# Exploring mutations in a nanobody against an Hsp90 activator homologue

The target is the Activator of Hsp90 ATPase homologue 1/2-like C-terminal domain-containing protein from Chloroflexota.

Target sequence: MSSVAVERSIWIAAPRERVWRAITEADQIMRWWGGDHWEISALEVGGQIKFGDPNDLMIARIAALEPPRRFVIEWPPQEQYHSIAMFTSYVLEEENGGTRLTVTETGFESLPDDIRQQRVEQTARGYAQVLESLKAYLERA

Starting nanobody, numbered sequentially: QVQLQESGGGLVQAGGSLRLSCAVSGILVSLEDMYWYRQAPGKQRELVAIILDNGSLIYADSAKGRFTISRDNTKNTVYLQMDNLKPEDTAVYYCNAFWLYLQYWGQGTQVTVSS

Predicted structure:
Amino acid sequence: MSSVAVERSIWIAAPRERVWRAITEADQIMRWWGGDHWEISALEVGGQIKFGDPNDLMIARIAALEPPRRFVIEWPPQEQYHSIAMFTSYVLEEENGGTRLTVTETGFESLPDDIRQQRVEQTARGYAQVLESLKAYLERA
Amino acid sequence: QVQLQESGGGLVQAGGSLRLSCAVSGILVSLEDMYWYRQAPGKQRELVAIILDNGSLIYADSAKGRFTISRDNTKNTVYLQMDNLKPEDTAVYYCNAFWLYLQYWGQGTQVTVSS
């Protein structure tokens, strides 16, 4: 049985440690992902990632952390995902003088059948866009 | 950068109509879910209507039969047609998009319904 997941991979012409900082430092996340506010007070399993409206922040949690290779985020329940938890996994591997970044989004199997494919497609389009933004951010002179 | 800008609010007498517009950039309204919310003074923000990327429409009970959400993909714009307005519809109306865990909001447009 295959689980329902979105998986996207991109090669970045940057050292793995530099890619690691881009995905784990709040000031950098704002530059490639977007958003008005990000805070990461402690980079540790169980640590909080605060984001969104500065007057009503949402809170994600760090579900796994293996520097500089693996970073997993558990997103807070949001109405658009029928209030189920979704997970984003980043895995970084050194490849050909740069970094292969693989993102995997999971949790879709808990969604109602009639919206699951729609959310999978929307998420896949979104990650295709933000991974290209990350690559561009990291590769500029 | 995703940006939303509402317009079309104003003062209207009960029983009247208004059409709100939300101009969108940075995403395509044809490919994403788009939302209208409202917030009356002293109340929490509440959902009014949704147009899903597949065109399906969802309305809050307070809006059913009176409000219609629609979109114009050529102009990348979402609309809320509000008919048979009541004083309790007085609120700031917000356009909203949800994209990769981020919420994007416009500045809002005031709708005031007088008796």

All structures and binding changes here are computed predictions, not measurements.

## Leu100Phe/Leu102Gln

Is Leu100Phe/Leu102Gln positive, negative or null for affinity?

Result: Strongly negative, by prediction. In the starting CDR3 loop, Leu100 rests against the target's Trp33, Gly126, Tyr127 and Val130, and Leu102 against its Trp33, Gly34 and Trp38. The variant cannot be placed reliably. Added bulk or polarity may suit this hydrophobic patch poorly, and the start remains the baseline.

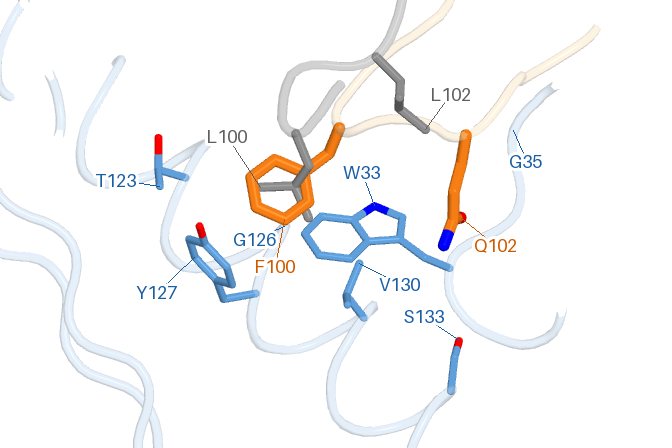
Leu100Phe/Leu102Gln near target Trp33 and Tyr127, with old side chains gray, new ones orange and target residues blue. Only one of the repeated predictions is pictured each time, with dashes for its possible hydrogen bonds; a bond that most other predictions lack is treated as absent in the text.

## Leu52Tyr/Tyr101His

How should Leu52Tyr/Tyr101His rank against the baseline?

Result: Above it in predicted binding, so both mutations carry forward. His101 keeps tyrosine's contacts, including a hydrogen bond to target Glu105, and adds one to target Trp75. Position 52 makes no lasting contact either way, so histidine seems the likelier contributor, though its effect is not isolated.

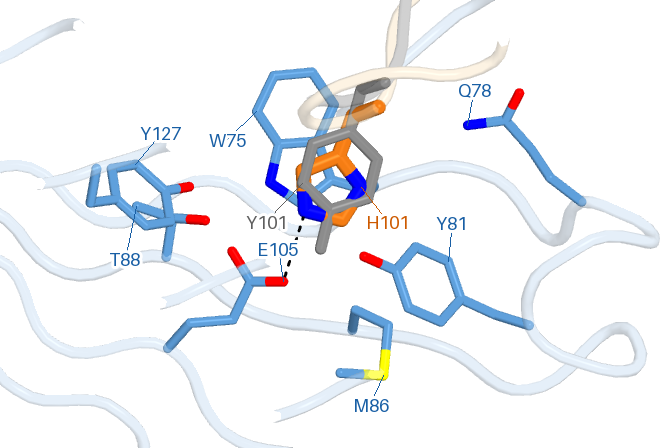
Tyr101His among target Trp75, Tyr81 and Glu105.

## Asp53Ser/Trp99Pro

Does Asp53Ser/Trp99Pro make a weaker binder?

Result: Not weaker, just about equivalent in the model, and the baseline stays. Ser53 keeps a hydrogen bond to target Gln118 but not Gln122, while Pro99 gives up target Gly126, Gln129 and Val130. New contacts elsewhere may compensate, or the tryptophan may contribute little.

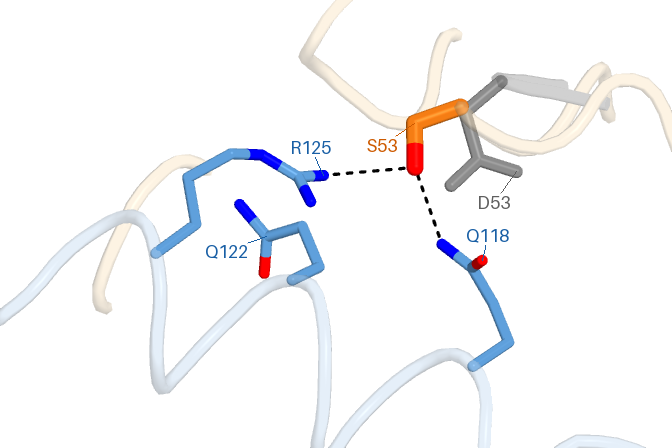
Asp53Ser beside target Gln118 and Gln122.

## Leu28Ile/His101Lys

Is binding diminished by Leu28Ile/His101Lys?

Result: No, it is predicted to be about unchanged, and neither mutation is kept. Lys101 forms a salt bridge with target Glu105, perhaps offsetting the loss of ring contacts with target Tyr81 and Met86. Neither residue at position 28 engages the target steadily.

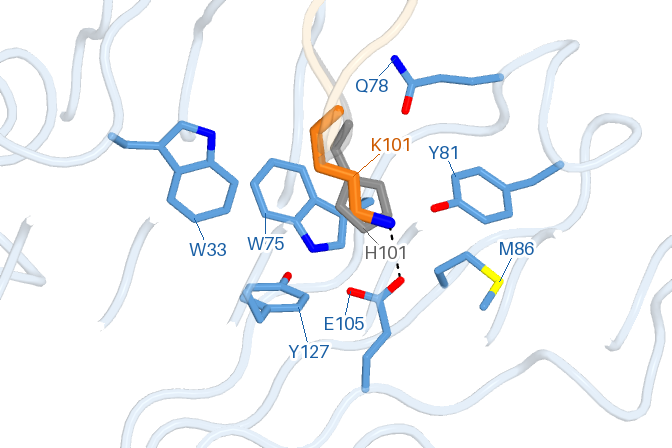
His101Lys near target Trp75 and Glu105.

## Phe98Leu

What is the net effect of Phe98Leu?

Result: A predicted gain in binding, giving a new baseline. Leucine touches the same target residues, Gln78, Gln80 and Tyr81. The binder's Tyr35 and Tyr37 gain hydrogen bonds to the target's Gln80 backbone and Glu79, respectively, suggesting that the smaller side chain lets this face settle closer.

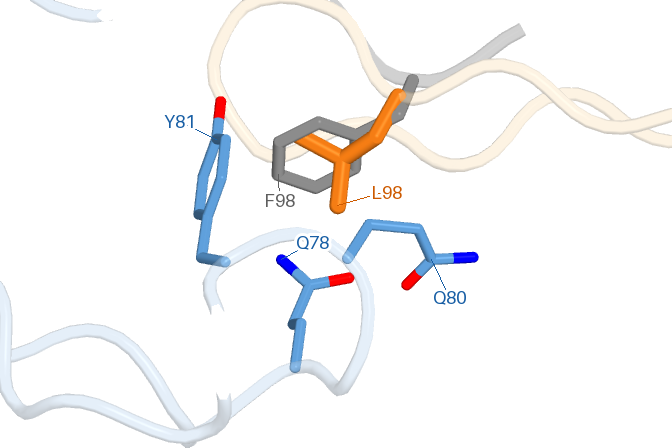
Phe98Leu against target Gln78, Gln80 and Tyr81.

## Leu98Gly/Leu102Asn

True or false: with Leu98Gly/Leu102Asn, the nanobody binds less well.

Result: True, far less well by prediction, with no dependable placement. Glycine removes the side chain that meets target Gln78, Gln80 and Tyr81. Asparagine puts a polar amide where leucine meets target Trp33, Trp38 and Phe51. Either loss of packing could be responsible.

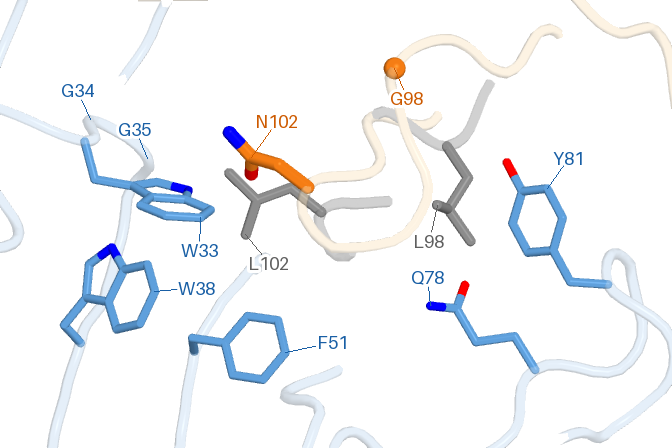
Leu98Gly/Leu102Asn near target Trp33, Trp38 and Tyr81.

## Leu100Ile

Would you rate Leu100Ile positive, negative or null for affinity?

Result: Negative, the model predicts. Isoleucine keeps leucine's target partners, so these contacts do not explain the loss. Branching nearer the backbone may fit less comfortably. Elsewhere, binder Asn54 loses a backbone hydrogen bond to target Gln118.

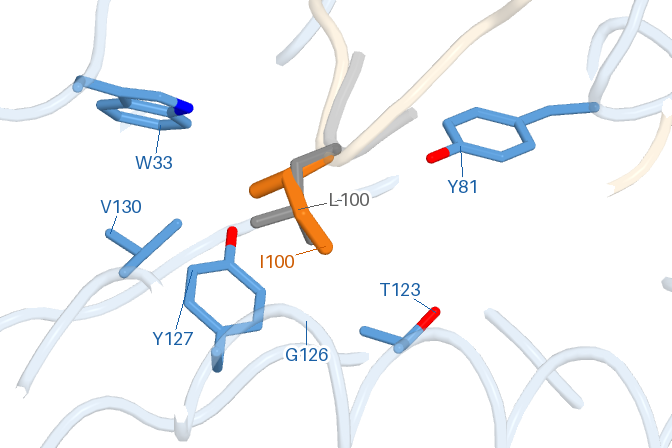
Leu100Ile among target Trp33, Tyr127 and Val130.

## Asp53Ser/Ser56Arg/Ile58Lys/Trp99Val

Where does Asp53Ser/Ser56Arg/Ile58Lys/Trp99Val rank against the baseline?

Result: Above it in computed binding, and all four carry forward. Arg56 forms a salt bridge with target Asp114, where the short serine had no stable partner. Ser53 hydrogen-bonds to target Gln118 as well as Gln122. Lys58 and Val99 only graze the target. The new charge pair plausibly helps, but no mutation can be credited alone.

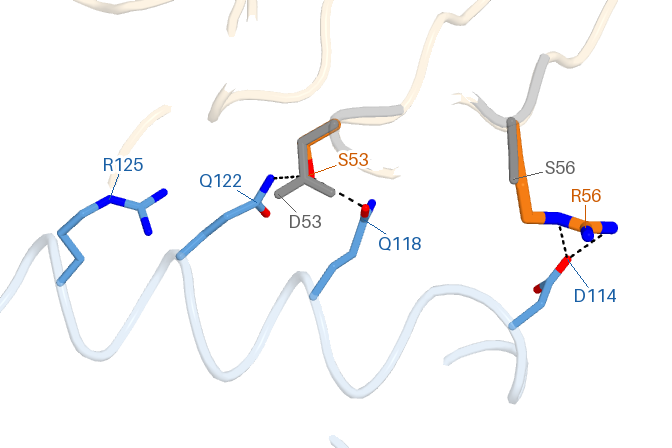
Asp53Ser/Ser56Arg near target Asp114, Gln118 and Gln122.

## Ser53Arg

Might Ser53Arg weaken the binder?

Result: Yes, it is predicted to be much weaker. Serine's hydrogen bonds to target Gln118 and Gln122 vanish, and the nanobody docks differently, pairing Arg53 with target Asp56. Arginine is probably too long for a site that accepts serine or aspartate.

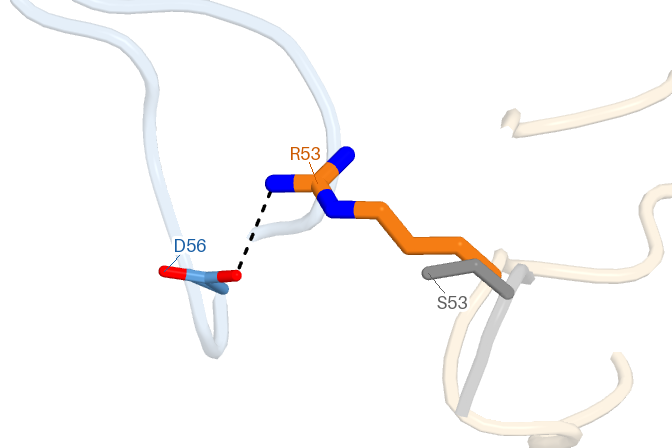
Ser53Arg near target Asp56, with the old binder overlaid on the new pose.

## His101Phe

Does His101Phe diminish binding?

Result: Yes, severely in the prediction, which finds no convincing complex. Phenylalanine cannot make histidine's side-chain hydrogen bonds to target Trp75 and Glu105. Tyrosine, histidine and lysine all offer that glutamate a polar partner, which appears to matter more than an aromatic ring.

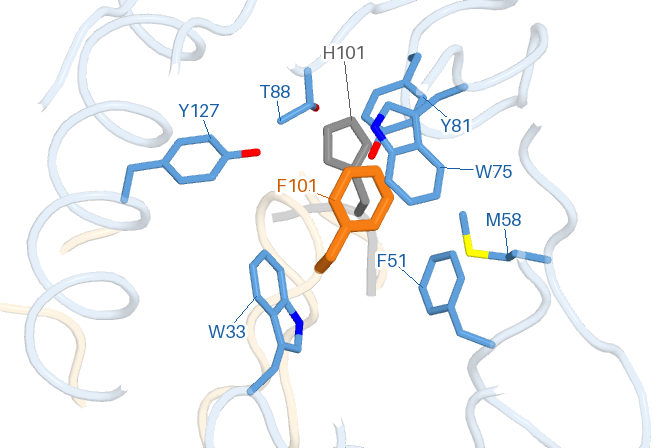
His101Phe among target Trp33, Trp75 and Tyr81.

## Leu57Thr/Gln103Asn

What net effect does Leu57Thr/Gln103Asn have?

Result: Essentially none on predicted binding, so the baseline stands. The shorter amide at 103 still hydrogen-bonds to target Gln78 and Gln80, and position 57 has no persistent contact before or after.

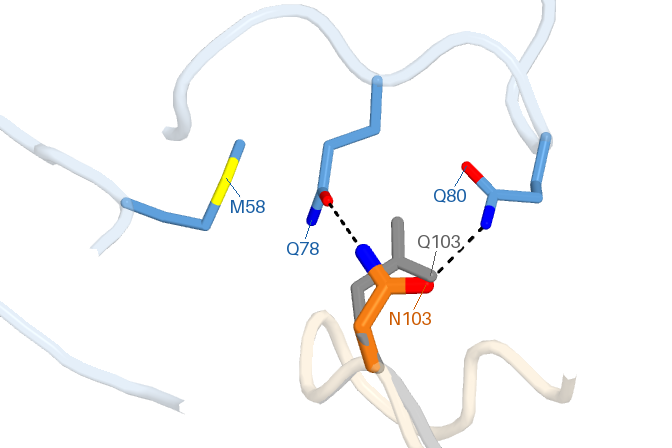
Gln103Asn beside target Gln78 and Gln80.

## Glu32Tyr/Asp33Gln/Leu98Thr/Leu100Phe

True or false: Glu32Tyr/Asp33Gln/Leu98Thr/Leu100Phe binds less well than the baseline.

Result: True, with a large predicted loss and no trustworthy binding geometry. The binder gives up the charges that pair Glu32 with target Arg125 and Asp33 with target Arg119. Two well-packed leucines change too, so the causes cannot be separated.

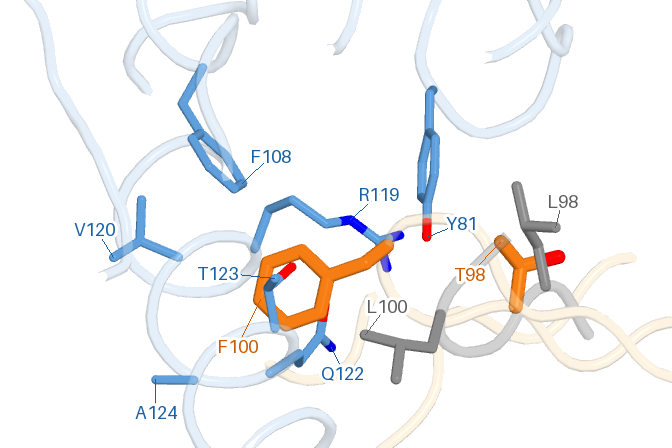
Leu98Thr/Leu100Phe near target Tyr81 and Thr123, with the variant overlaid on the earlier pose.

## Tyr52Arg/Arg56Lys/Lys58Leu/Leu100Phe

Positive, negative or null: how does Tyr52Arg/Arg56Lys/Lys58Leu/Leu100Phe affect affinity?

Result: Strongly negative, as modelled. The nanobody shifts: Arg52 and Lys56 pair with target Glu79, and the bridge to target Asp114 is lost. Phe100 leaves leucine's site for target Tyr81, Met86, Phe108 and Arg119. The ring may not fit the original site, though it is never tested alone.

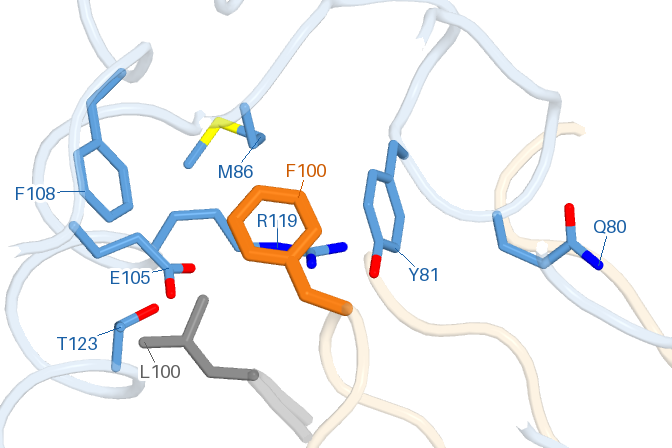
Leu100Phe near target Tyr81, Met86 and Phe108, with the old binder overlaid on the new pose.

## Tyr52Leu/Asn54Asp/Leu57Thr/Gln103Asn

How would you rank Tyr52Leu/Asn54Asp/Leu57Thr/Gln103Asn?

Result: About level with the baseline in predicted binding, and it is not adopted. Position 52 loses its hydrogen bond to target His82, and 54 its bond to the target's Asp114 backbone, while Asn103 keeps glutamine's partners. A new salt bridge from binder Lys58 to target Asp114 may compensate.

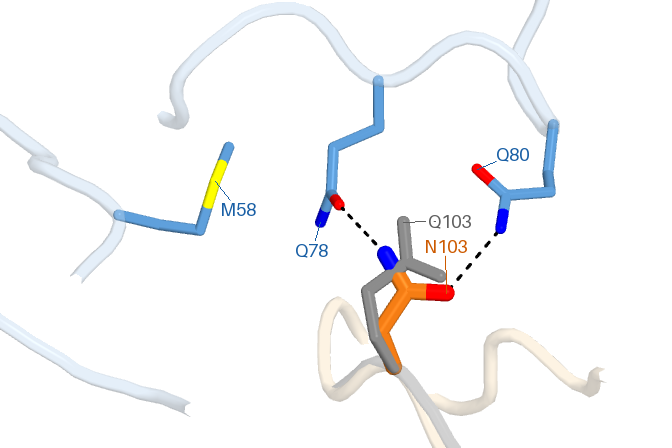
Gln103Asn near target Met58, Gln78 and Gln80.

## Leu31Trp/Tyr35Phe/Leu98Phe/Gln103Leu

Is Leu31Trp/Tyr35Phe/Leu98Phe/Gln103Leu a weaker binder?

Result: Yes, it is expected to be weaker. Phe35 and Leu103 lack the polar groups that bonded to target Gln80, and the nanobody sits differently. Trp31 leaves target Arg125, and Phe98 moves to target Phe51. Lost hydrogen bonds and added bulk could both contribute.

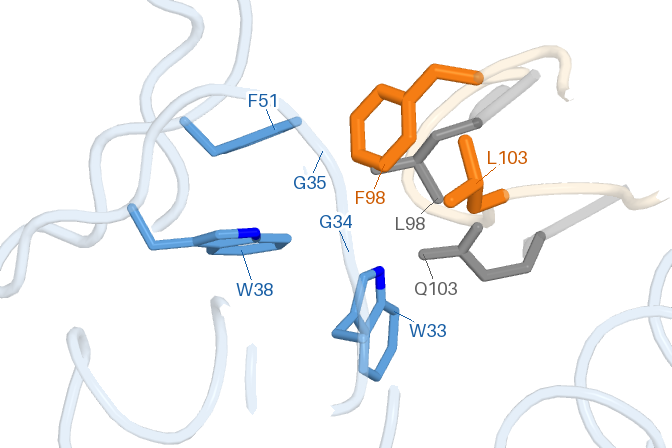
Leu98Phe/Gln103Leu near target Gly34 and Phe51, with the old binder overlaid on the new pose.

## Asn54Leu/Leu98Lys

Is binding reduced with Asn54Leu/Leu98Lys?

Result: Yes, predicted binding falls sharply, and the placement is uncertain. Leu54 cannot reproduce asparagine's side-chain hydrogen bonds to target Asp114 and Gln118. Since a variant with Asp54 tolerates losing these, the charge at 98, beside target Tyr81, may be the greater problem.

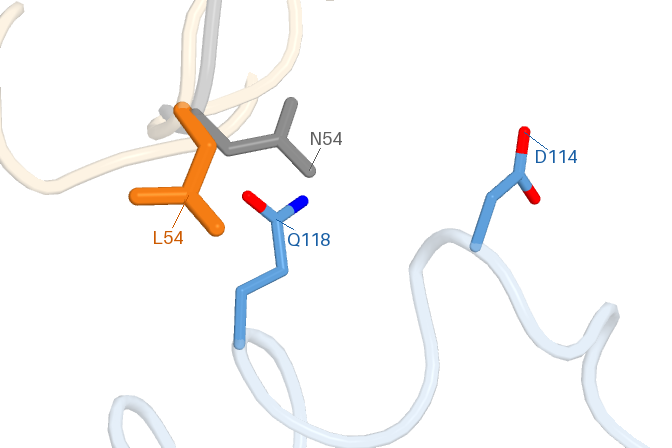
Asn54Leu near target Asp114 and Gln118, with the variant overlaid on the earlier pose.

## Tyr35Asn

On balance, what does Tyr35Asn do to binding?

Result: Little or no net effect is predicted, and the baseline is retained. Asn35 only brushes target Gln80, losing tyrosine's hydrogen bond, and binder Tyr37 releases target Glu79. New links, from binder Asp33 to target Tyr81 and binder Arg45 to target Asp53, may make up the difference.

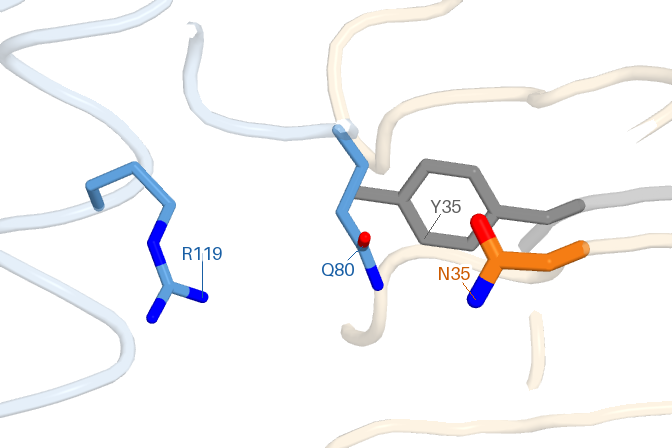
Tyr35Asn near target Gln80 and Arg119.

## What this target wants from a binder

The best design carries Leu52Tyr/Asp53Ser/Ser56Arg/Ile58Lys/Phe98Leu/Trp99Val/Tyr101His. It is predicted to bind far better than the start, with a confidently modelled interface.

Final sequence: QVQLQESGGGLVQAGGSLRLSCAVSGILVSLEDMYWYRQAPGKQRELVAIIYSNGRLKYADSAKGRFTISRDNTKNTVYLQMDNLKPEDTAVYYCNALVLHLQYWGQGTQVTVSS

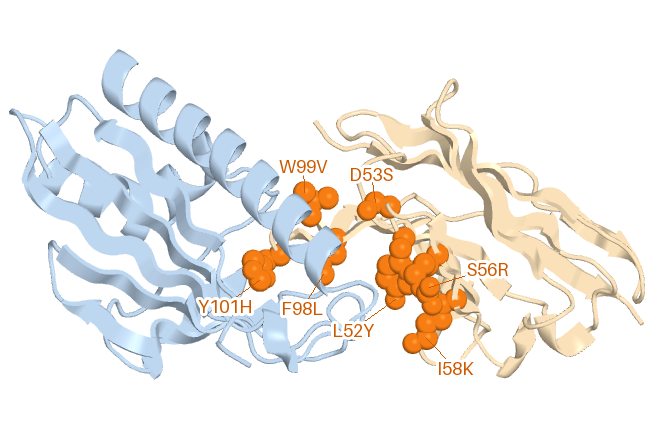
The final complex, with the target pale blue, the binder pale orange and mutated side chains as orange spheres.

In CDR3, the predictions favor leucines at 98, 100 and 102, against target aromatics including Tyr81, Tyr127, Trp33 and Trp38. Position 101 does best with a polar partner for target Glu105, such as histidine, and an amide at 103 suits target Gln78 and Gln80.

Around this core, the favored design places acids at 32 and 33 opposite target Arg125 and Arg119, small polar residues at 53 and 54 by target Gln118, and arginine at 56 by target Asp114. Binder positions 35, 52, 57 and 99 appear more forgiving.

The predictions argue against arginine at 53, isoleucine at 100 and phenylalanine at 101, each tested alone. On the less direct evidence of combined mutations, they also discourage phenylalanine at 100 and tiny, polar or charged replacements for the CDR3 leucines.